User: The site on the bacterial putative regulatory protein SAMN02745216_01516 combines largely hydrophobic strands with helices bearing many charged side chains. How can a nanobody cover the greasy surface while accommodating the polar groups around it?

The target is: MEKKAEREKAGREKAERDFENKRQYLTGLRPDPMLNIGFGNRVAAHRVVAIVTPNTSPMKRLKDEAKKAGRLVDATCGRKTRAILVMDSNHVILSAIQADTLAQRYAAVRDKKEEGTQNEPE

The starting nanobody is: EVQLVESGGGLVQPGGSLRLSCAASGFTISSYTMSWVRQAPGKGLEWIGRISSGGSTDYNPSLKSLVTISRDNSKNTLYLQMNSLRAEDTATYYCARTSDGYKGSKYGMVGLFYWGQGTTVTVSS

The two are predicted to dock like this:
């Protein structure tokens, strides 16, 4: 009961905030959500194309190609690579955060931005 | 152990058709969203499409008229049918399984944690 009543009140207030946020976003004033990839590094979540594990042959080839092309970013700070992120610029970013953890963080960041709409069937 | 093995690649002439297979083991393919992804030489990853656990398909709009994703659950095998192939379709083709992640299917190739080794398709006269 409290959750439903709180949601109804929050729903009205959220609708007003969402309208203003959407307007600000369209004007370029609102920052995009950021994904924490470890050691103080963050990337724009909406620009992440893939989050994958590093230990497969396709991913080893992807990393090697990016390195040769100058598109490899090492964000591991010397730790073991546990995930690979592929960006919409075709940059390949290495992270010491496990791929499953990054995918969960990614979903949480994207769901929080879309929280008012994600819980409803489309 | 989760494994995905693609097969069916090879040399095909422009205008031809090809069906790729992805044999899965260590999990039941009908319990997960399965995707096809390709990478042309020197290019980035390109999402082709997916089939949900319920059987619904969704495709990259630029490839929608050329490809069909299907599966045979009794063989635990995913398929990609490609028609009207052109030189720009030359690529390595991968099947991939989404993570158990909450929103993997909404976010394209995010959460594709299990990949096969790929099968190479070359379209050339």
């Amino acid at each position: 009961m409290e959750k439903k009543a709180e949601r109804e009140k929050a729903g009205r207030e959220k609708a007003e905030r969402d309208f203003e946020n959407k307007r600000q976003y369209l004007t370029g004033l609102r920052p995009d959500p950021m994904l924490n990839i470890g050691f103080g590094n963050r990337v724009a979540a909406h620009r992440v194309v893939a989050i994958v594990t590093p230990n497969t042959s396709p991913m080893k080839r992807l990393k090697d190609e990016a390195k040769k092309a100058g598109r490899l970013v090492d964000a591991t700070c010397g730790r073991k690579t546990r995930a690979i992120l592929v960006m919409d610029s075709n940059h390949v970013i290495l992270s010491a955060i496990q791929a499953d953890t990054l995918a969960q963080r990614y979903a949480a960041v994207r769901d929080k931005k879309e929280e008012g709409t994600q819980n409803e069937p489309e | 152990e989760v494994q995905l093995v693609e097969s069916g690649g090879g040399l095909v002439q422009p205008g031809g058709s090809l069906r790729l297979s992805c044999a899965a083991s260590g999990f039941t393919i009908s319990s997960y969203t399965m995707s096809w992804v390709r990478q042309a030489p020197g290019k980035g990853l390109e999402w082709i499409g997916r089939i949900s656990s319920g059987g619904s398909t969704d495709y990259n709009p630029s490839l929608k008229s050329l490809v069909t994703i299907s599966r045979d659950n009794s063989k635990n095998t995913l398929y990609l049918q490609m028609n009207s192939l052109r030189a720009e379709d030359t690529a390595t083709y991968y099947c991939a399984r989404t993570s158990d992640g909450y929103k993997g299917s909404k976010y394209g190739m995010v959460g594709l944690f299990y990949w096969g080794q790929g099968t190479t398709v070359t379209v050339s006269s």

Advisor: It has to match both shape and chemistry. All structures here, and all verdicts on binding, are computed rather than measured. Numbering is sequential along each chain, with no antibody scheme. Each trial makes a substitution in the parent sequence, meaning the best binder so far.

User: Binder F113, in the CDR3 loop, lies against target I51, T53, A99, D100 and A103, with a backbone hydrogen bond to T53. Would F113->E disrupt binding?

Advisor: Yes, predicted binding is disrupted, and no reliable pose emerges. A carboxylate probably suits this partly nonpolar patch poorly, especially beside target D100.

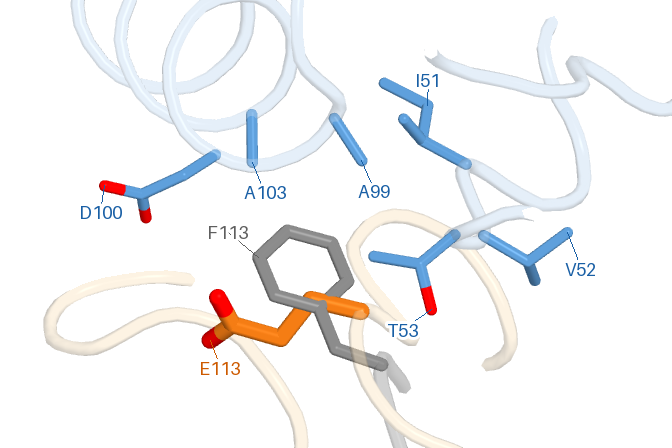
F113->E near target I51, T53 and D100, with the old side chain gray, the new orange and target residues blue. These views use one predicted model apiece and draw its polar contacts as dashes; the discussion ignores those that don't recur across predictions.

User: Binder K106 forms a salt bridge with target E114. Consider K106->T. Does it raise, lower, or preserve binding?

Advisor: It lowers predicted binding, leaving the placement uncertain. Threonine is short and neutral, so the lost charge pair is a likely cause.

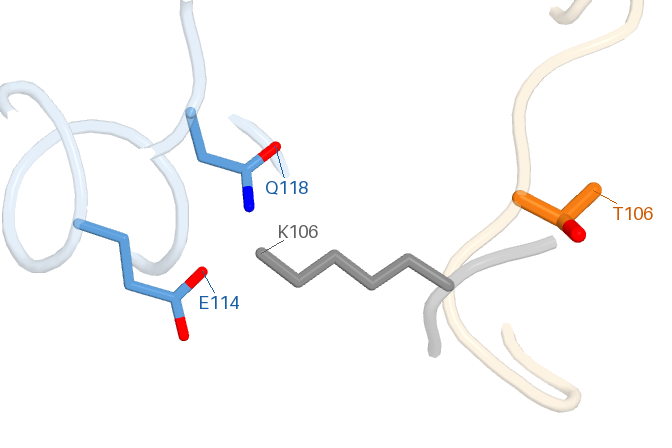
K106->T overlaid on the parent pose, near target E114 and Q118.

User: Binder G111 just grazes target I51 and A103. Would G111->P likely compromise the hold?

Advisor: Yes, the modelled hold suffers greatly, with no dependable pose. Proline adds bulk, restricts the backbone and removes its NH, any of which could matter.

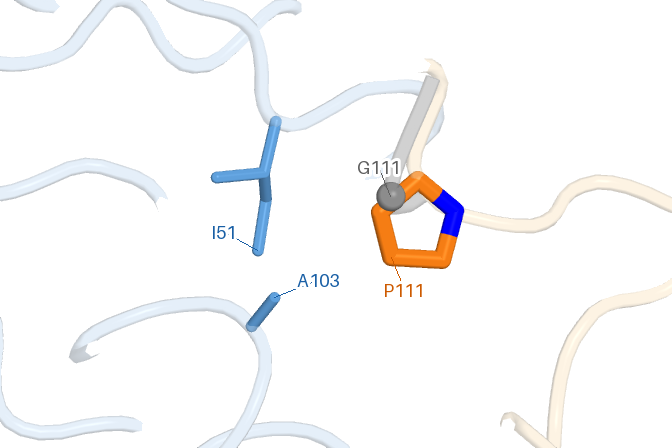
G111->P overlaid on the parent pose, near target I51 and A103.

User: Binder K103 has no consistent target contact. Does K103->I reduce how well the binder holds on?

Advisor: Yes, the predicted hold is sharply reduced, and the pose is unresolved. The contacts do not explain this.

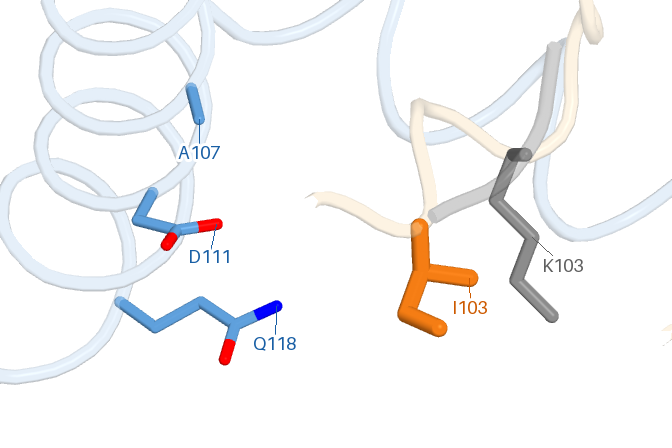
K103->I near target A107, D111 and Q118.

User: Binder M109 rests on target V49 and A50. Would M109->G disrupt binding?

Advisor: Yes, binding is predicted to weaken, with no convincing arrangement. Glycine presumably uncovers the hydrophobic strand and may loosen the loop.

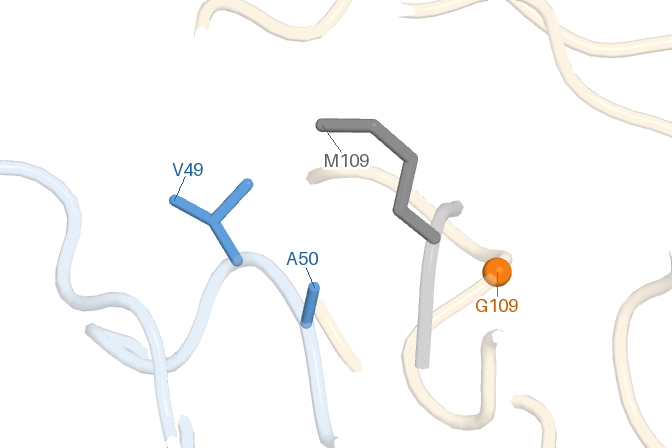
M109->G near target V49 and A50.

User: Binder V110 nestles against target I51 and Y106. Does V110->L raise, lower, or preserve binding?

Advisor: It lowers computed binding greatly, and the binder cannot be placed reliably. Leucine is also hydrophobic but branches farther from the backbone, suggesting a mismatch of shape.

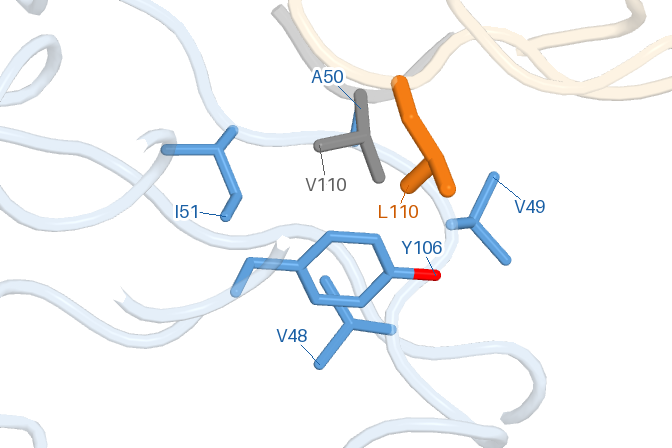
V110->L overlaid on the parent pose, near target A50, I51 and Y106.

User: Binder Y102 leans on target D111. Would Y102->Q likely compromise the hold?

Advisor: Unlikely; the predicted hold stays about the same. Glutamine hydrogen-bonds to target D100, while binder L45 and V110 gain contacts with target L62 and A50, respectively. These may merely offset the lost ring contact, and the substitution is not kept.

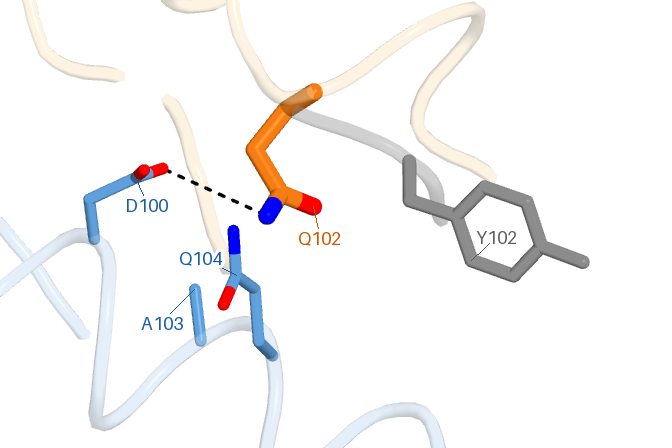
Y102->Q near target D100, A103 and Q104, with the old binder overlaid on the new pose.

User: Does G111->R, at the binder glycine skimming target I51 and A103, reduce the hold?

Advisor: Yes, the computed hold is much reduced, without a settled pose. There is probably too little room for arginine beside the strand.

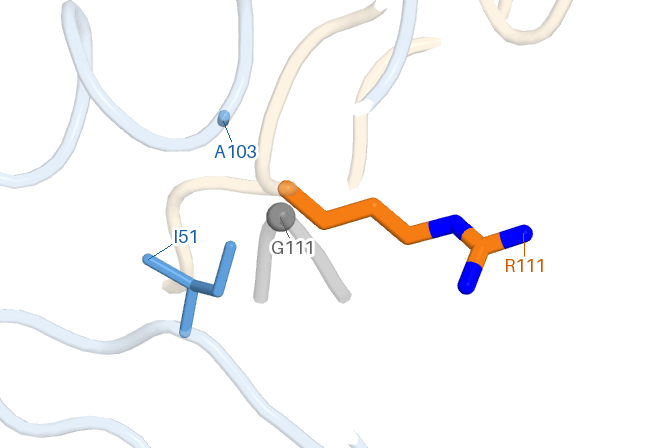
G111->R overlaid on the parent pose, near target I51 and A103.

User: Binder Y107 lies against target Y106 and R110 and hydrogen-bonds to target D111. Would Y107->D disrupt binding?

Advisor: Yes, modelled binding is disrupted, and the geometry is uncertain. Aspartate gives up the broad aromatic surface and may repel target D111.

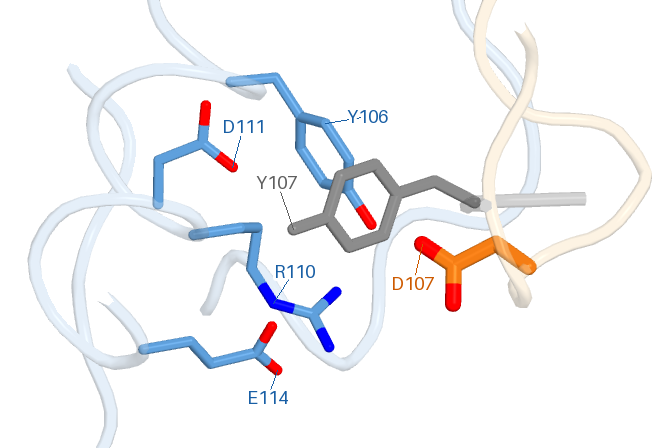
Y107->D overlaid on the parent pose, near target Y106, R110 and D111.

User: Consider G111->M, where the binder lightly brushes target I51 and A103. Does it raise, lower, or preserve binding?

Advisor: It lowers predicted binding, again with no trustworthy pose. Methionine is flexible and uncharged, so the difficulty seems to be space or backbone shape.

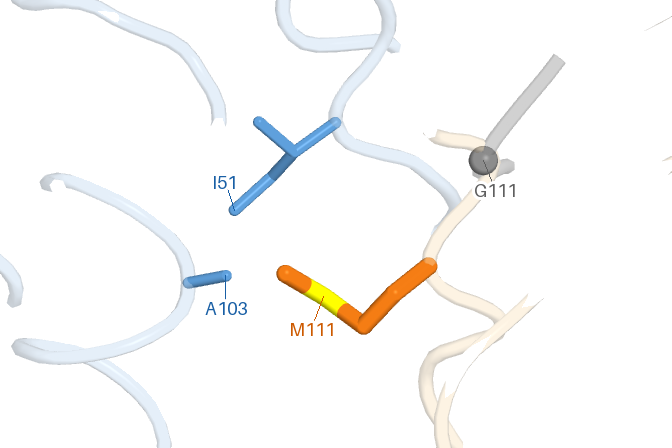
G111->M near target I51 and A103.

User: The parent sequence is still the starting one, with V110 against target I51 and Y106. Would V110->I likely compromise the hold?

Advisor: Unlikely; the hold is predicted to tighten, and I110 joins the parent sequence. It keeps both contacts and adds target A50 and A103. Binder L45 also reaches target L62, and binder F113 reaches target V52. Unlike leucine, isoleucine adds a carbon while retaining valine's branching next to the backbone, which probably fills the space better.

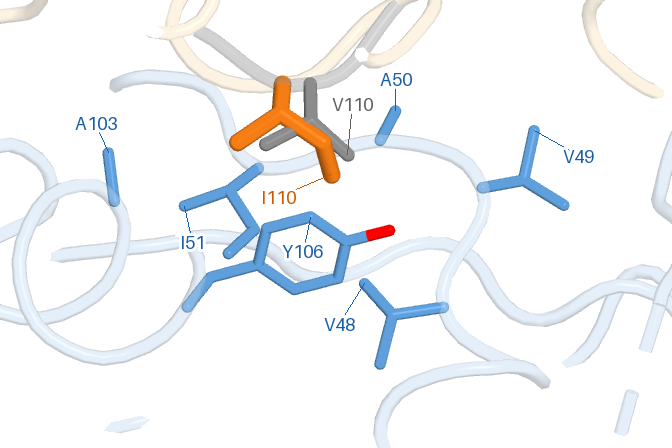
V110->I near target A50, I51, A103 and Y106.

User: Binder Y102 now sits against target A103 and A107. Does Y102->L reduce the hold?

Advisor: No, the modelled hold becomes firmer, and L102 is carried forward. Leucine touches only target A103, and a salt bridge between binder K106 and target D111 disappears. A compact nonpolar group may suit this helix face, but the contacts alone do not explain the gain.

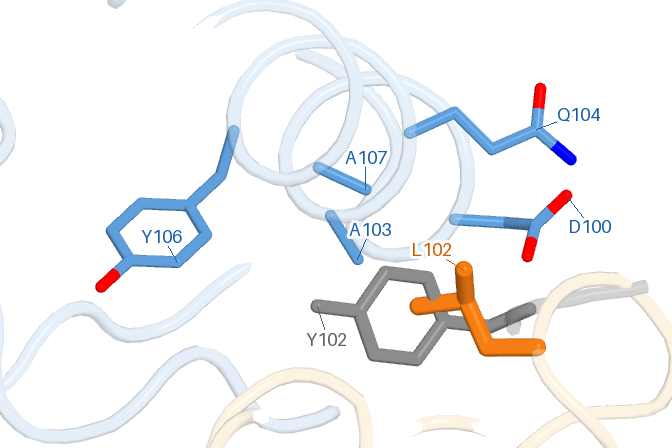
Y102->L near target A103, Q104 and A107.

User: Binder F113 now covers target V52, T53, A99 and D100, retaining its backbone bond to T53. Would F113->A disrupt binding?

Advisor: Yes, predicted binding is severely disrupted. That bond survives, but the packing vanishes, as does the backbone hydrogen bond between binder Q117 and target R61. The ring appears to be an anchor.

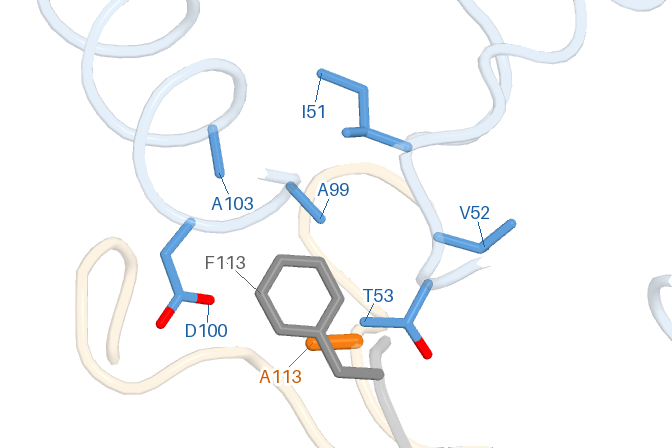
F113->A near target V52, T53, A99 and D100.

User: Binder I110 contacts target A50, I51, A103 and Y106. Consider reverting it, I110->V. Does that raise, lower, or preserve binding?

Advisor: It lowers computed binding greatly. Valine touches the same residues, but the backbone hydrogen bond between binder M109 and target I51 is lost. Isoleucine's extra carbon may help seat the loop against the strand.

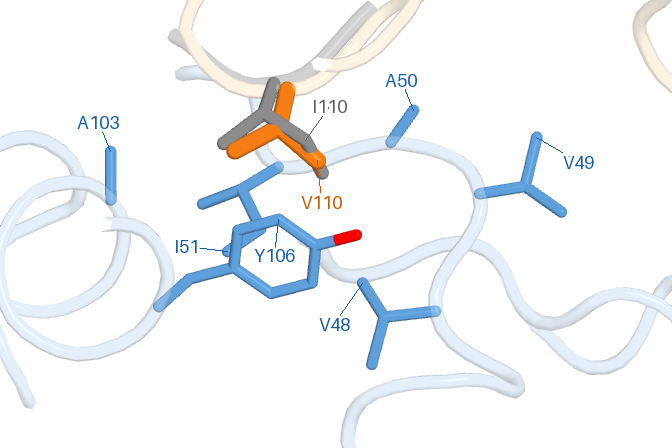
I110->V near target A50, I51, A103 and Y106.

User: Binder G111 now shares a backbone-to-backbone hydrogen bond with target I51. Would G111->M likely compromise the hold in this setting?

Advisor: Yes, the expected loss is large, and no clear pose remains. A side chain here probably obstructs the close approach of the two backbones.

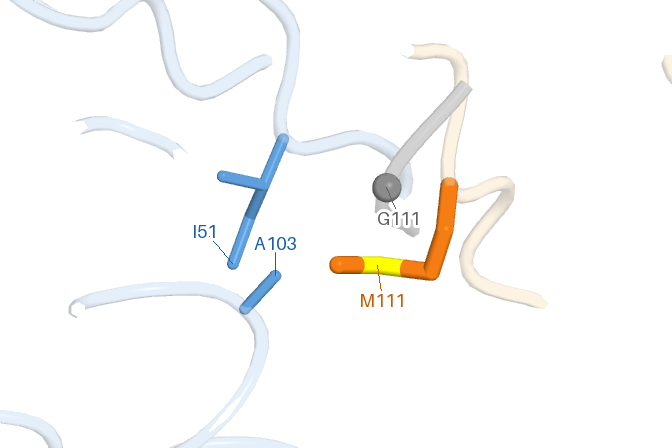
G111->M overlaid on the parent pose, near target I51 and A103.

User: Binder S99, early in CDR3, hydrogen-bonds to target D100. Does S99->G reduce the hold?

Advisor: No, the predicted hold becomes firmer, so G99 enters the parent sequence. It makes no lasting target contact, which leaves the gain unexplained, although glycine's flexibility might let the loop settle more comfortably.

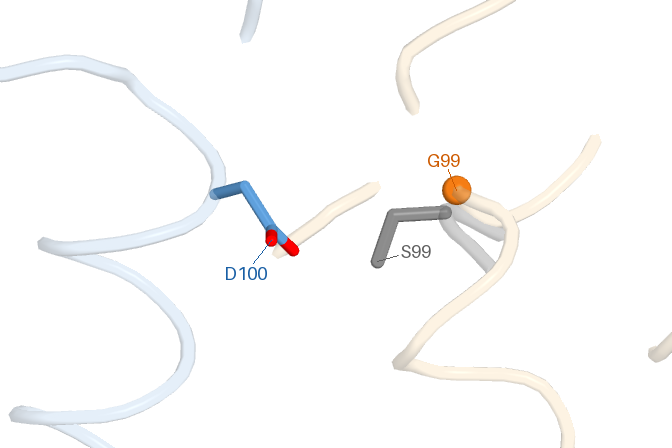
S99->G near target D100.

User: Binder G111 still pairs with the backbone of target I51. Would G111->A disrupt binding?

Advisor: Yes, modelled binding falls steeply. Alanine only brushes target I51 and A103, without the hydrogen bond. Binder M109 also loses its contact with target V49 and its backbone bond to target I51. Even a methyl group seems to upset the pairing, consistent with every other replacement of this glycine.

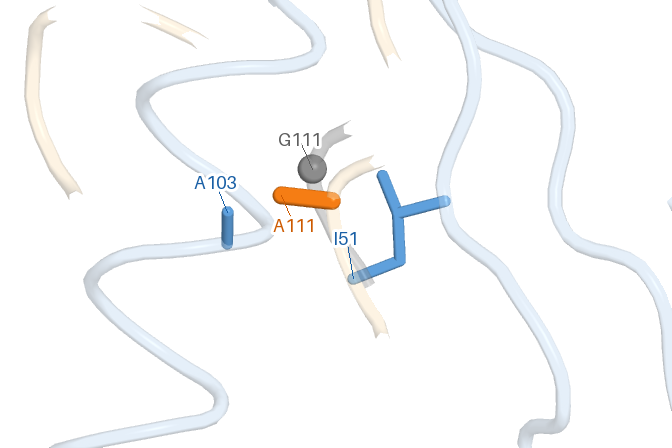
G111->A near target I51 and A103.

User: Consider F113->H, at the binder ring lying against target V52, T53, A99 and D100. Does it raise, lower, or preserve binding?

Advisor: It lowers predicted binding greatly. Histidine keeps the backbone bond to target T53 and touches T53 and D100, but loses V52 and A99. Together with glutamate and alanine, this suggests that both size and hydrophobicity matter here.

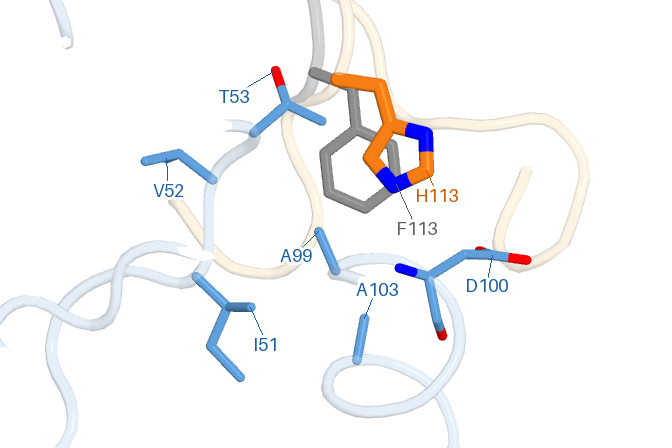
F113->H near target V52, T53, A99 and D100.

User: Which design comes out best overall?

Advisor: The one carrying V110->I, Y102->L and S99->G. It is predicted to bind far better than the starting nanobody, with a confidently modelled interface.

Its sequence is: EVQLVESGGGLVQPGGSLRLSCAASGFTISSYTMSWVRQAPGKGLEWIGRISSGGSTDYNPSLKSLVTISRDNSKNTLYLQMNSLRAEDTATYYCARTGDGLKGSKYGMIGLFYWGQGTTVTVSS

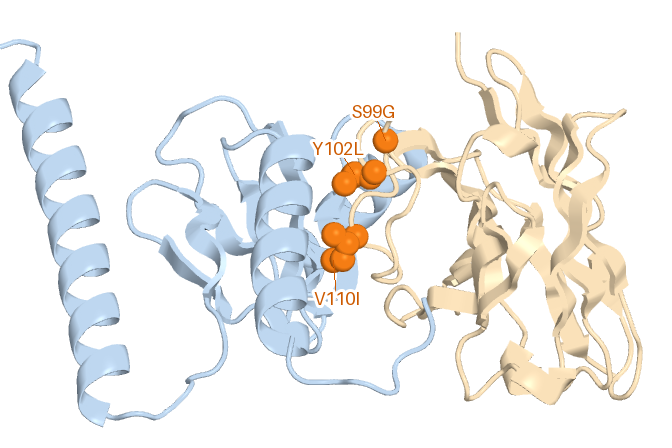
The final complex, with the target pale blue, the binder pale orange and the changed side chains as orange spheres.

User: What does this target want from a binder?

Advisor: The predictions favor a CDR3 whose backbone pairs with target I51 through binder M109 and G111. Around that pairing, they favor a nonpolar side chain such as methionine at binder position 109, isoleucine at 110 between strand and helix, glycine at 111 and phenylalanine at 113. Binder L102 and G99 are also preferred, for less clear reasons.

Along the helix, they favor binder Y107 for aromatic packing and a hydrogen bond, and binder K106 for its positive charge beside target D111 and E114. The binder's framework, untested by substitution, extends the modelled interface: L45, Y94 and W115 cover target V52, P58, M59 and L62, while binder Q39 and Q117 add hydrogen bonds.

In the binder, the predictions argue against any side chain at 111, leucine or valine at 110, a small or polar residue at 113, glycine at 109, aspartate at 107 and threonine at 106. They also disfavor isoleucine at 103, so a residue with little target contact is not necessarily free to change.